# Changing a nanobody against a Pseudomonas DUF2218 protein

The target was a DUF2218 domain-containing protein from Pseudomonas.

Target sequence: MFNCHADIAMTAPSRCLRRLCRHWSHKFQVRFDETSAHIPFDPAVCELLVIEGGLRATLQSPDRDELVELQAVVVDHLQRMAGEPLQVEWRE

Starting nanobody, numbered sequentially along the chain: QVQLQESGGGLVQAGGSLRLSCAASGGVFDIYKMAWFRQAPGKAREFAAGIKVAIGSTDYEDSVKGRFTISRDNAKNTMYLQMNSLKPEDTAVYYCAAVGIGGKGRISDESSFEYWGKGTQVTVSS

Co-folded model of the target and the binder:
């Protein structure tokens, strides 16, 4: 199992989380509230948590190539939902 | 709903070149993998080239490797296939295919793809 995470500064993290989760709910069994989200891409999983000044994103997958690809996909979607450029550094 | 439109097909002499385009519209935000498949007369539709949208990594069927180049312009949501050194064996209908996040299977497998274009005819004469 491969894992990564990033703490991503943004202006309105709860709004960004909500917008992303509503977008992906039509395709995935997303579970979320005002501060947290669970997004099952199956077999990969993305979790989001509202933290001070931003969002914490975590990704896990049994496939390293899938994990790397989802890093780029998640950042692209978060930027669109946040409405601003994001600085993201994924750590393992 | 994602819609795919191919263009750039036509008649070309052996040794010539063509550039195919596939414009994606609709729900393109979630497109994750794209590919070109081709179907020669009387044959099954087969993989030619594929691209992973976010990373830009590419895959090619062996018979086109070194002659075909797949690329994508993310701003235009358009995939291209540059076909050089064309041979009569490349004569086929070329189809654009795409799949969104959560799609499973290998990029070379026809069953991995959710959305398909109508195809564009490429004819290579000797």
């Amino acid at each position: 199992m491969f894992n990564c995470h990033a703490d991503i500064a943004m202006t309105a993290p709860s709004r960004c989380l909500r917008r992303l989760c509503r977008h992906w709910s039509h395709k995935f069994q997303v579970r979320f509230d005002e501060t947290s989200a669970h997004i099952p891409f199956d077999p990969a999983v993305c979790e989001l948590l509202v933290i001070e000044g931003g969002l914490r994103a975590t990704l896990q997958s049994p496939d390293r190539d899938e994990l790397v690809e989802l890093q780029a996909v998640v950042v692209d979607h978060l930027q669109r939902m946040a409405g601003e450029p994001l600085q993201v550094e994924w750590r393992e | 709903q994602v819609q795919l439109q191919e263009s750039g097909g036509g008649l070309v002499q052996a040794g010539g070149s063509l550039r195919l385009s596939c414009a994606a519209s609709g729900g393109v935000f979630d497109i994750y993998k794209m590919a070109w498949f081709r179907q020669a007369p009387g044959k099954a539709r087969e993989f030619a080239a594929g691209i992973k949208v976010a990373i830009g990594s590419t895959d090619y069927e062996d018979s086109v490797k070194g002659r075909f180049t797949i690329s994508r312009d993310n701003a235009k949501n358009t995939m291209y296939l540059q076909m050089n050194s064309l041979k009569p064996e490349d004569t086929a209908v070329y189809y654009c295919a795409a799949v969104g996040i959560g799609g499973k299977g290998r990029i070379s497998d026809e069953s991995s793809f959710e959305y398909w274009g109508k195809g564009t005819q490429v004819t290579v004469s000797s």

All structures and binding outcomes here are computed predictions, not laboratory measurements.

## Round 1: p.Gly100Leu + p.Ile101Val

This pair of changes in the binder's CDR3 loop ranked better and became the working design. Leu100 rested against target Lys27, which glycine had only grazed. Val101 kept isoleucine's hydrophobic contacts with target Phe28, Phe41 and Val73, but lost the Trp24 contact and a backbone hydrogen bond to Lys27. Neither change could be credited alone.

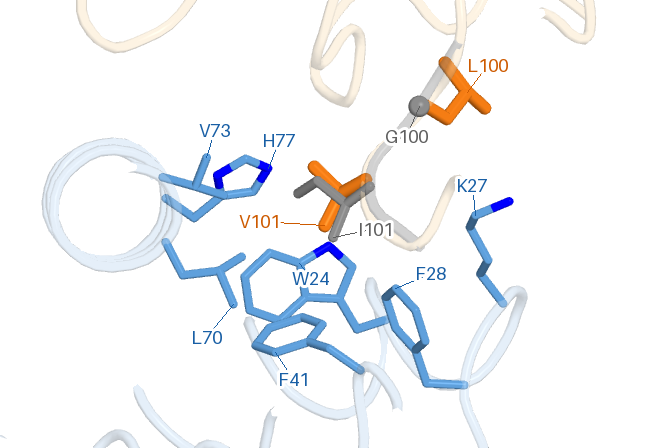
Changes p.Gly100Leu + p.Ile101Val near target Trp24, Lys27, Phe28, Phe41 and Val73, with old side chains gray, new ones orange and target residues blue. Only one of the repeated predictions is pictured each time, with dashes for its possible hydrogen bonds; a bond that most other predictions lack is treated as absent in the text.

## Round 2: p.Gly102Leu

The calculation disfavored p.Gly102Leu, so it was dropped. In CDR3, Gly102 had brushed target Phe28 and Phe41. Leucine might suit such aromatic neighbors, but the variant could not be placed reliably, suggesting that the loop needed glycine's small size or flexibility.

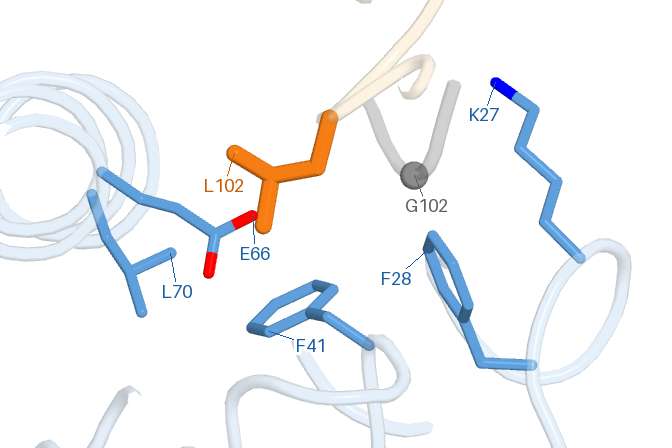
Change p.Gly102Leu beside target Lys27, Phe28 and Phe41.

## Round 3: p.Val101Ile + p.Lys104Arg

Together, these CDR3 changes ranked lower and were discarded. Val101 had sat against target Phe28, Phe41 and Val73, while Lys104 hydrogen-bonded to the backbone of target Asp42 and touched Pro43. Both replacements were conservative but larger. The resulting pose was uncertain, and the cost could not be assigned to either.

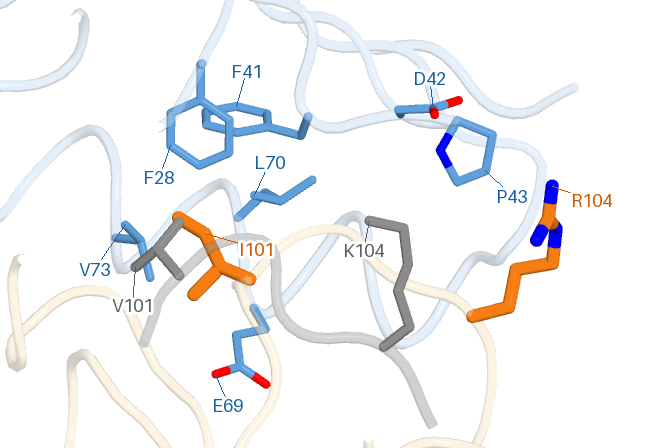
Changes p.Val101Ile + p.Lys104Arg with target Phe28, Phe41, Asp42, Pro43 and Val73.

## Round 4: p.Gly102Arg

Arginine at binder position 102 ranked far worse, and glycine stayed. Its light touch on target Phe28 and Phe41 gave way to an unreliable model. As with leucine, bulk or lost backbone freedom may have been responsible.

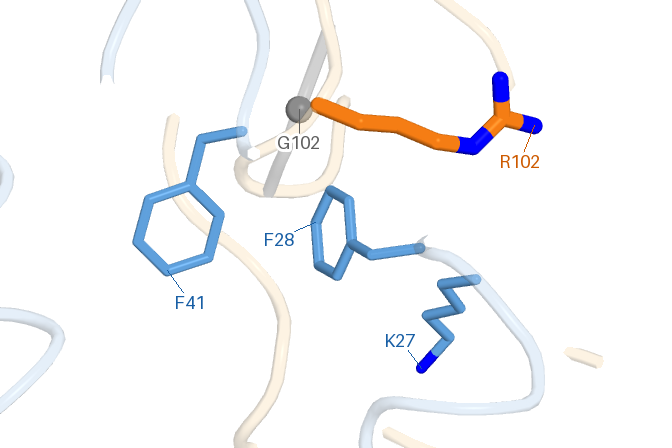
Change p.Gly102Arg near target Lys27, Phe28 and Phe41.

## Round 5: p.Glu114Tyr

The p.Glu114Tyr variant ranked lower and was set aside. Glu114, late in CDR3, had no consistent contact with the target, and the tyrosine variant had no dependable placement. The contacts did not explain the decline.

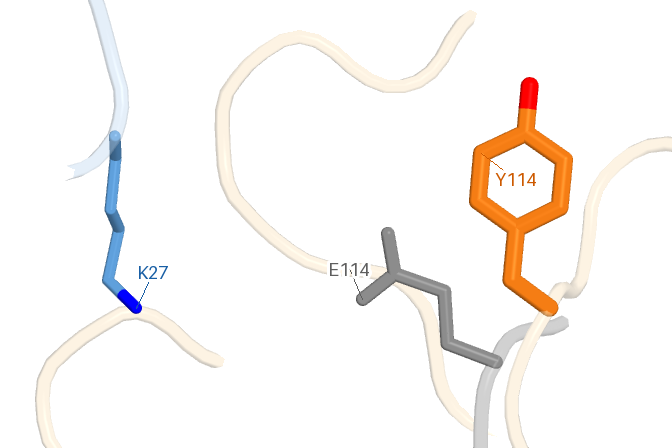
Change p.Glu114Tyr shown with target Lys27.

## Round 6: p.Tyr32Leu

In CDR1, p.Tyr32Leu was favored by the calculation and joined the working design. Tyrosine had hydrogen-bonded to target Glu69 and leaned on both Glu69 and Val73; leucine kept only the packing against Glu69.

Elsewhere, binder Lys104 gained a salt bridge to target Glu66. Binder Lys52 lost its salt bridge and packing with Glu69, and Leu100 eased away from target Lys27. The smaller side chain may have let the loops settle differently.

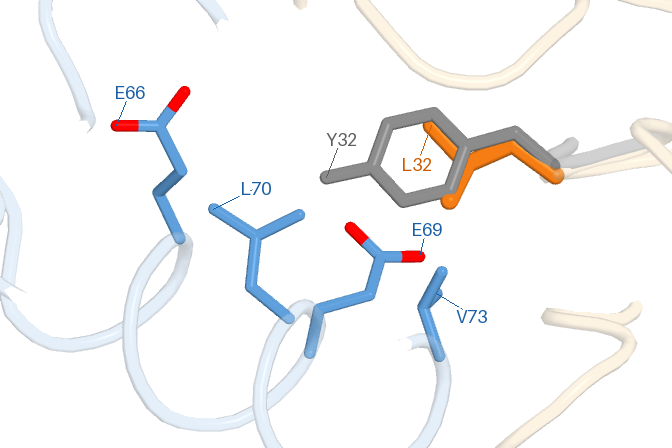
Change p.Tyr32Leu among target Glu66, Glu69, Leu70 and Val73.

## Round 7: p.Lys52Gln + p.Gly102Asn

This combination ranked much lower and was not kept. Lys52 in CDR2 had only skimmed target Glu69, as Gly102 had target Phe28, and the new pose was unresolved. Removing a positive charge near an acid and replacing the glycine were both plausible causes.

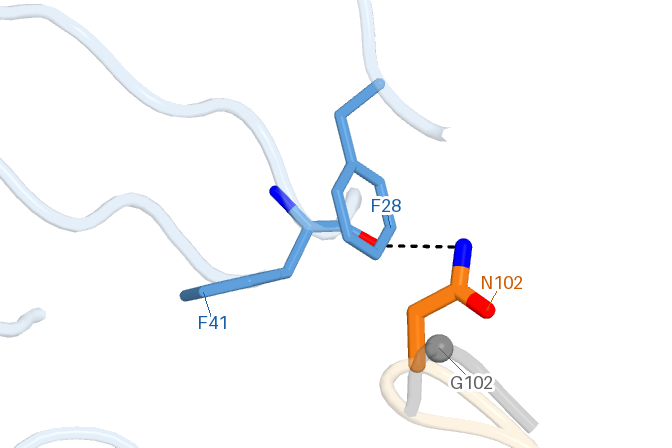
Change p.Gly102Asn, one of the pair, beside target Phe28 and Phe41.

## Round 8: p.Asp30Ser

The calculation strongly disfavored p.Asp30Ser, leaving aspartate in place. This CDR1 residue had hydrogen-bonded to target His23, Trp24 and His77, and also lay against His23. The serine variant could not be positioned with confidence. A short, neutral hydroxyl probably could not replace a carboxylate accepting bonds from these ring NH groups.

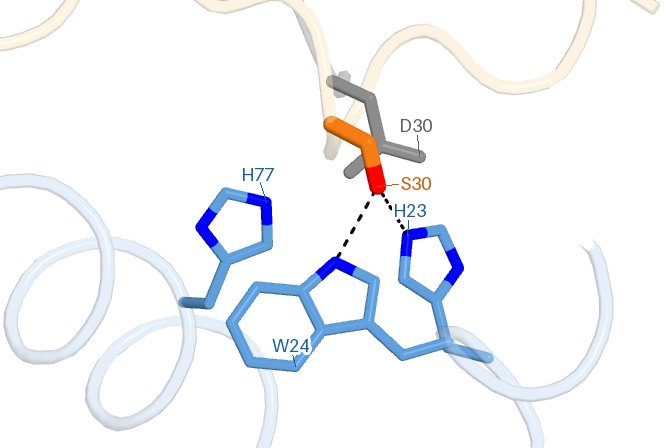
Change p.Asp30Ser with target His23, Trp24 and His77.

## Round 9: p.Phe29Ser

Serine at CDR1 position 29 ranked far lower and was rejected. Phenylalanine had nestled against target His23, His77, Arg80 and Met81. Serine instead formed a hydrogen bond to Arg80 and a backbone one to His77. Salt bridges from binder Lys33 to target Glu69 and binder Lys104 to target Glu66 also vanished. The new polar contacts apparently could not make up for the ring's broad packing.

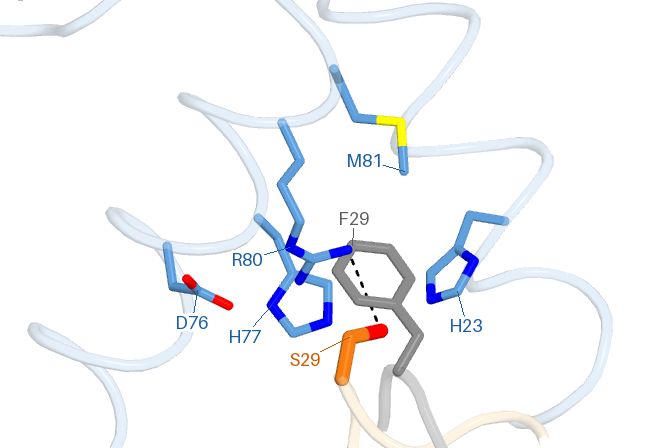
Change p.Phe29Ser among target His23, His77, Arg80 and Met81.

## Round 10: p.Lys52Tyr

With p.Lys52Tyr, the design ranked much worse, so lysine remained. It had made only glancing contact with target Glu69, yet the tyrosine variant had no trustworthy pose. Positive charge near that acid may have mattered, which would also fit round 7.

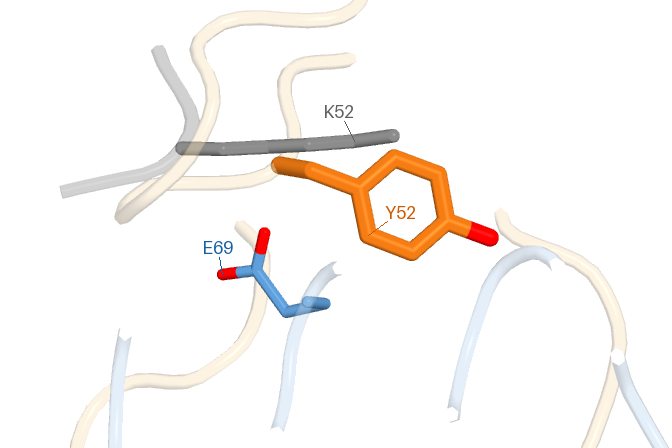
Change p.Lys52Tyr next to target Glu69.

## Round 11: p.Phe29Lys + p.Leu100Val

These changes were heavily disfavored by the calculation, and both were dropped. Binder Phe29 had covered target His23, His77, Arg80 and Met81, whereas Leu100 scarcely reached target Lys27. The variant's placement was uncertain. Round 9 made loss of the ring a likely cause, though valine's share remained unknown.

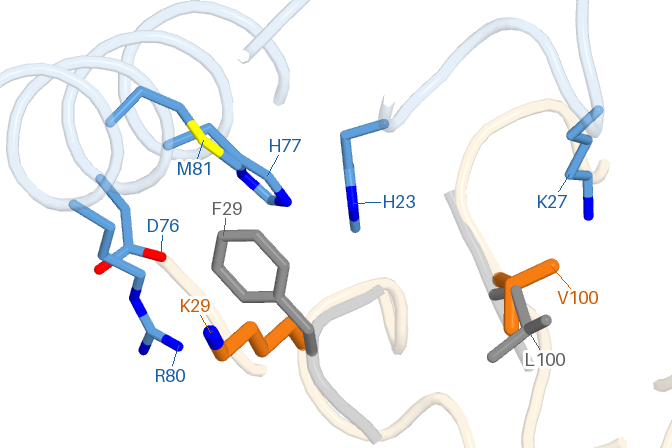
Changes p.Phe29Lys + p.Leu100Val near target His23, Lys27, His77, Arg80 and Met81.

## Round 12: p.Leu32Tyr + p.Val101Asp

The pair ranked far worse and went no further. Binder Leu32 had rested on target Glu69. Val101 had contacted target Phe28, Phe41 and Val73, with a backbone hydrogen bond to Lys27 in this model. No reliable pose emerged. Aspartate probably suited that hydrophobic patch poorly, but the return to tyrosine also undid an earlier gain.

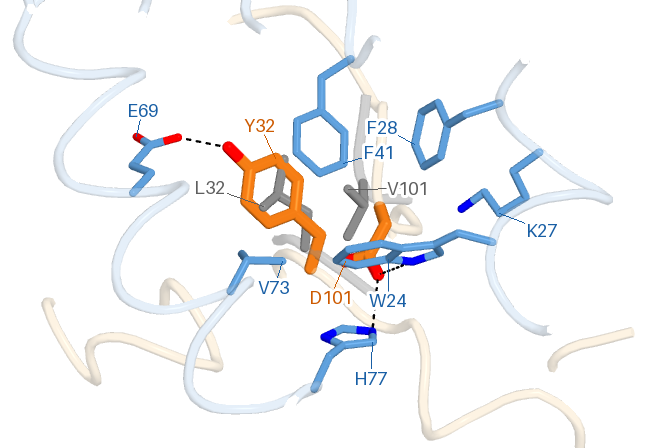
Changes p.Leu32Tyr + p.Val101Asp with target Lys27, Phe28, Phe41, Glu69 and Val73.

## Round 13: p.Leu32Ile

Isoleucine at binder position 32 ranked worse, and leucine was retained. Packing against target Glu69 faded to faint contacts with Glu69 and Val73, although binder Glu114 gained a salt bridge to target Lys27. Since isoleucine is leucine's isomer, branching closer to the backbone, shape seemed to matter here.

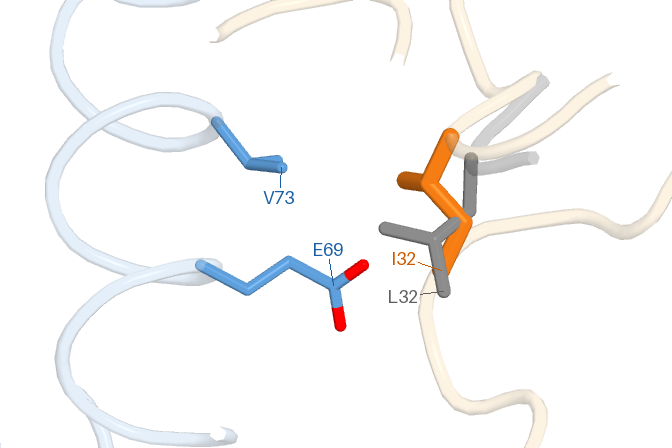
Change p.Leu32Ile beside target Glu69 and Val73.

## Round 14: p.Lys33His

The p.Lys33His variant ranked far higher and became the working design. At this CDR1 position, a salt bridge to target Glu69 became a hydrogen bond. Binder Lys52 regained its packing on Glu69, while binder Phe29, Ile55 and Lys104 lost contacts with target Met81, Glu69 and Glu66, respectively. Compact histidine may have fitted better beside Glu69, but the contacts did not explain so large a gain.

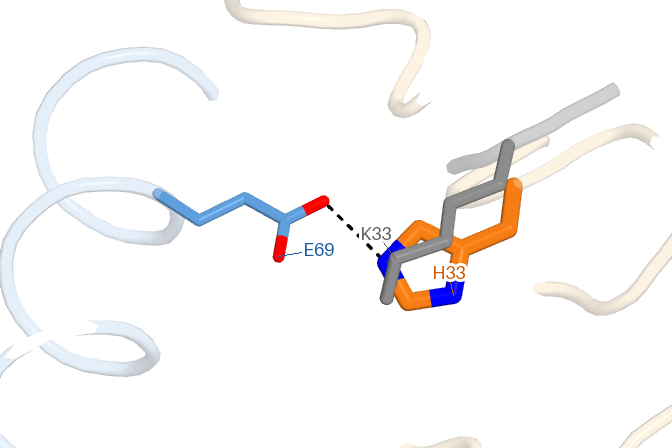
Change p.Lys33His next to target Glu69.

## Round 15: p.Ala54Leu

In CDR2, p.Ala54Leu ranked lower and was not adopted. Leucine kept alanine's contacts with target Ala72 and Val73 and extended to Asp76. Binder Phe29 also regained target Met81, His33 packed against Glu69, and Val101 recovered its backbone hydrogen bond to Lys27. Added contacts therefore did not ensure stronger predicted binding; a nonpolar group beside Asp76 may have been costly.

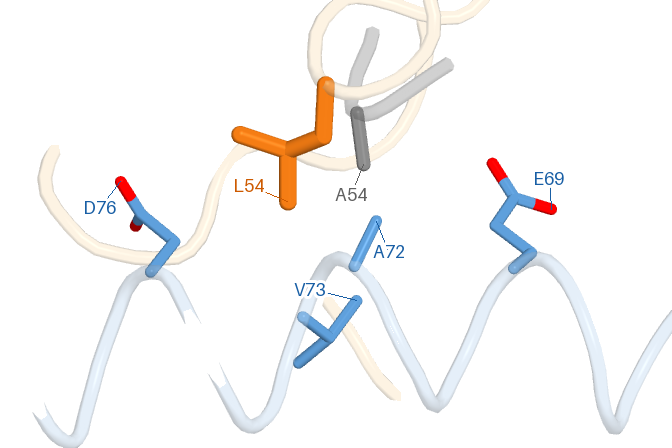
Change p.Ala54Leu with target Glu69, Ala72, Val73 and Asp76.

## Round 16: p.Asp30Arg

Arginine at binder position 30 was sharply disfavored by the calculation, and aspartate stayed. Asp30 had hydrogen-bonded to target His23, Trp24 and His77, but the variant could not be reliably placed. Like serine, arginine lacks the carboxylate that this site appeared to need.

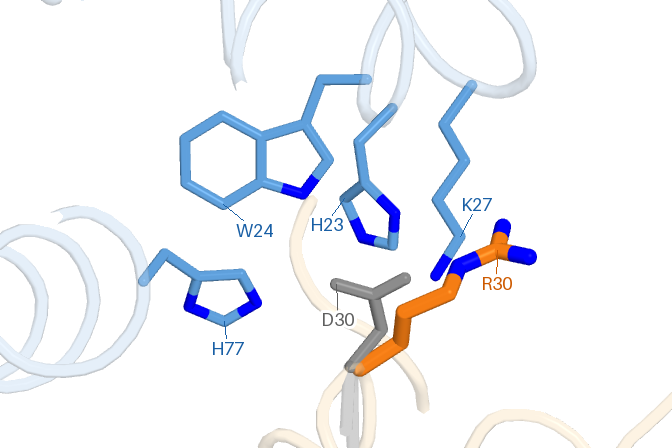
Change p.Asp30Arg, laid onto the earlier design's pose, with target His23, Trp24, Lys27 and His77.

## What the predictions favored

The best design came from round 14 and carried p.Tyr32Leu + p.Lys33His + p.Gly100Leu + p.Ile101Val. It ranked far better than the start, with a confidently predicted interface.

Final sequence: QVQLQESGGGLVQAGGSLRLSCAASGGVFDILHMAWFRQAPGKAREFAAGIKVAIGSTDYEDSVKGRFTISRDNAKNTMYLQMNSLKPEDTAVYYCAAVLVGGKGRISDESSFEYWGKGTQVTVSS

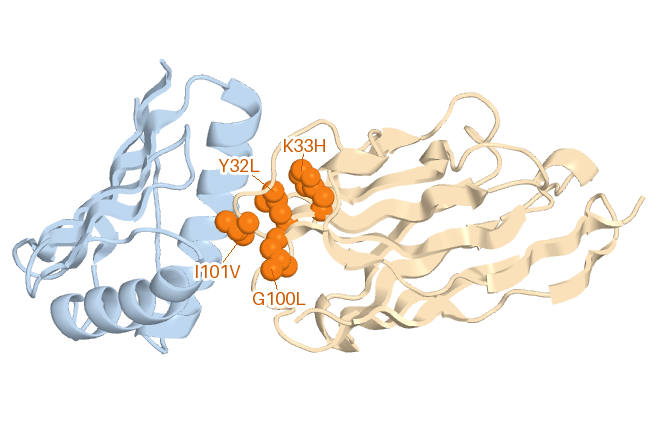
The final complex, with the target pale blue, the binder pale orange and side chains that differ from the start as orange spheres.

In CDR1, the predictions favored a carboxylate at binder position 30, facing target His23, Trp24 and His77. They also preferred an aromatic ring at position 29, which ended up against target Arg80. Around target Glu69, they favored binder Leu32 for packing, His33 for hydrogen bonding and Lys52 alongside.

Small nonpolar binder residues met the target's hydrophobic surface: Ala54 on Ala72 and Val73, and Val101 on Phe28, Phe41 and Val73. Binder Lys104 hydrogen-bonded to the backbone of target Phe41 and Asp42, though neither position 101 nor 104 was varied alone.

The predictions argued against replacing binder Phe29, Asp30 or Gly102, enlarging Ala54, or putting tyrosine at 52 or 114. Overall, they favored well-fitted side chains over added bulk or a longer list of contacts.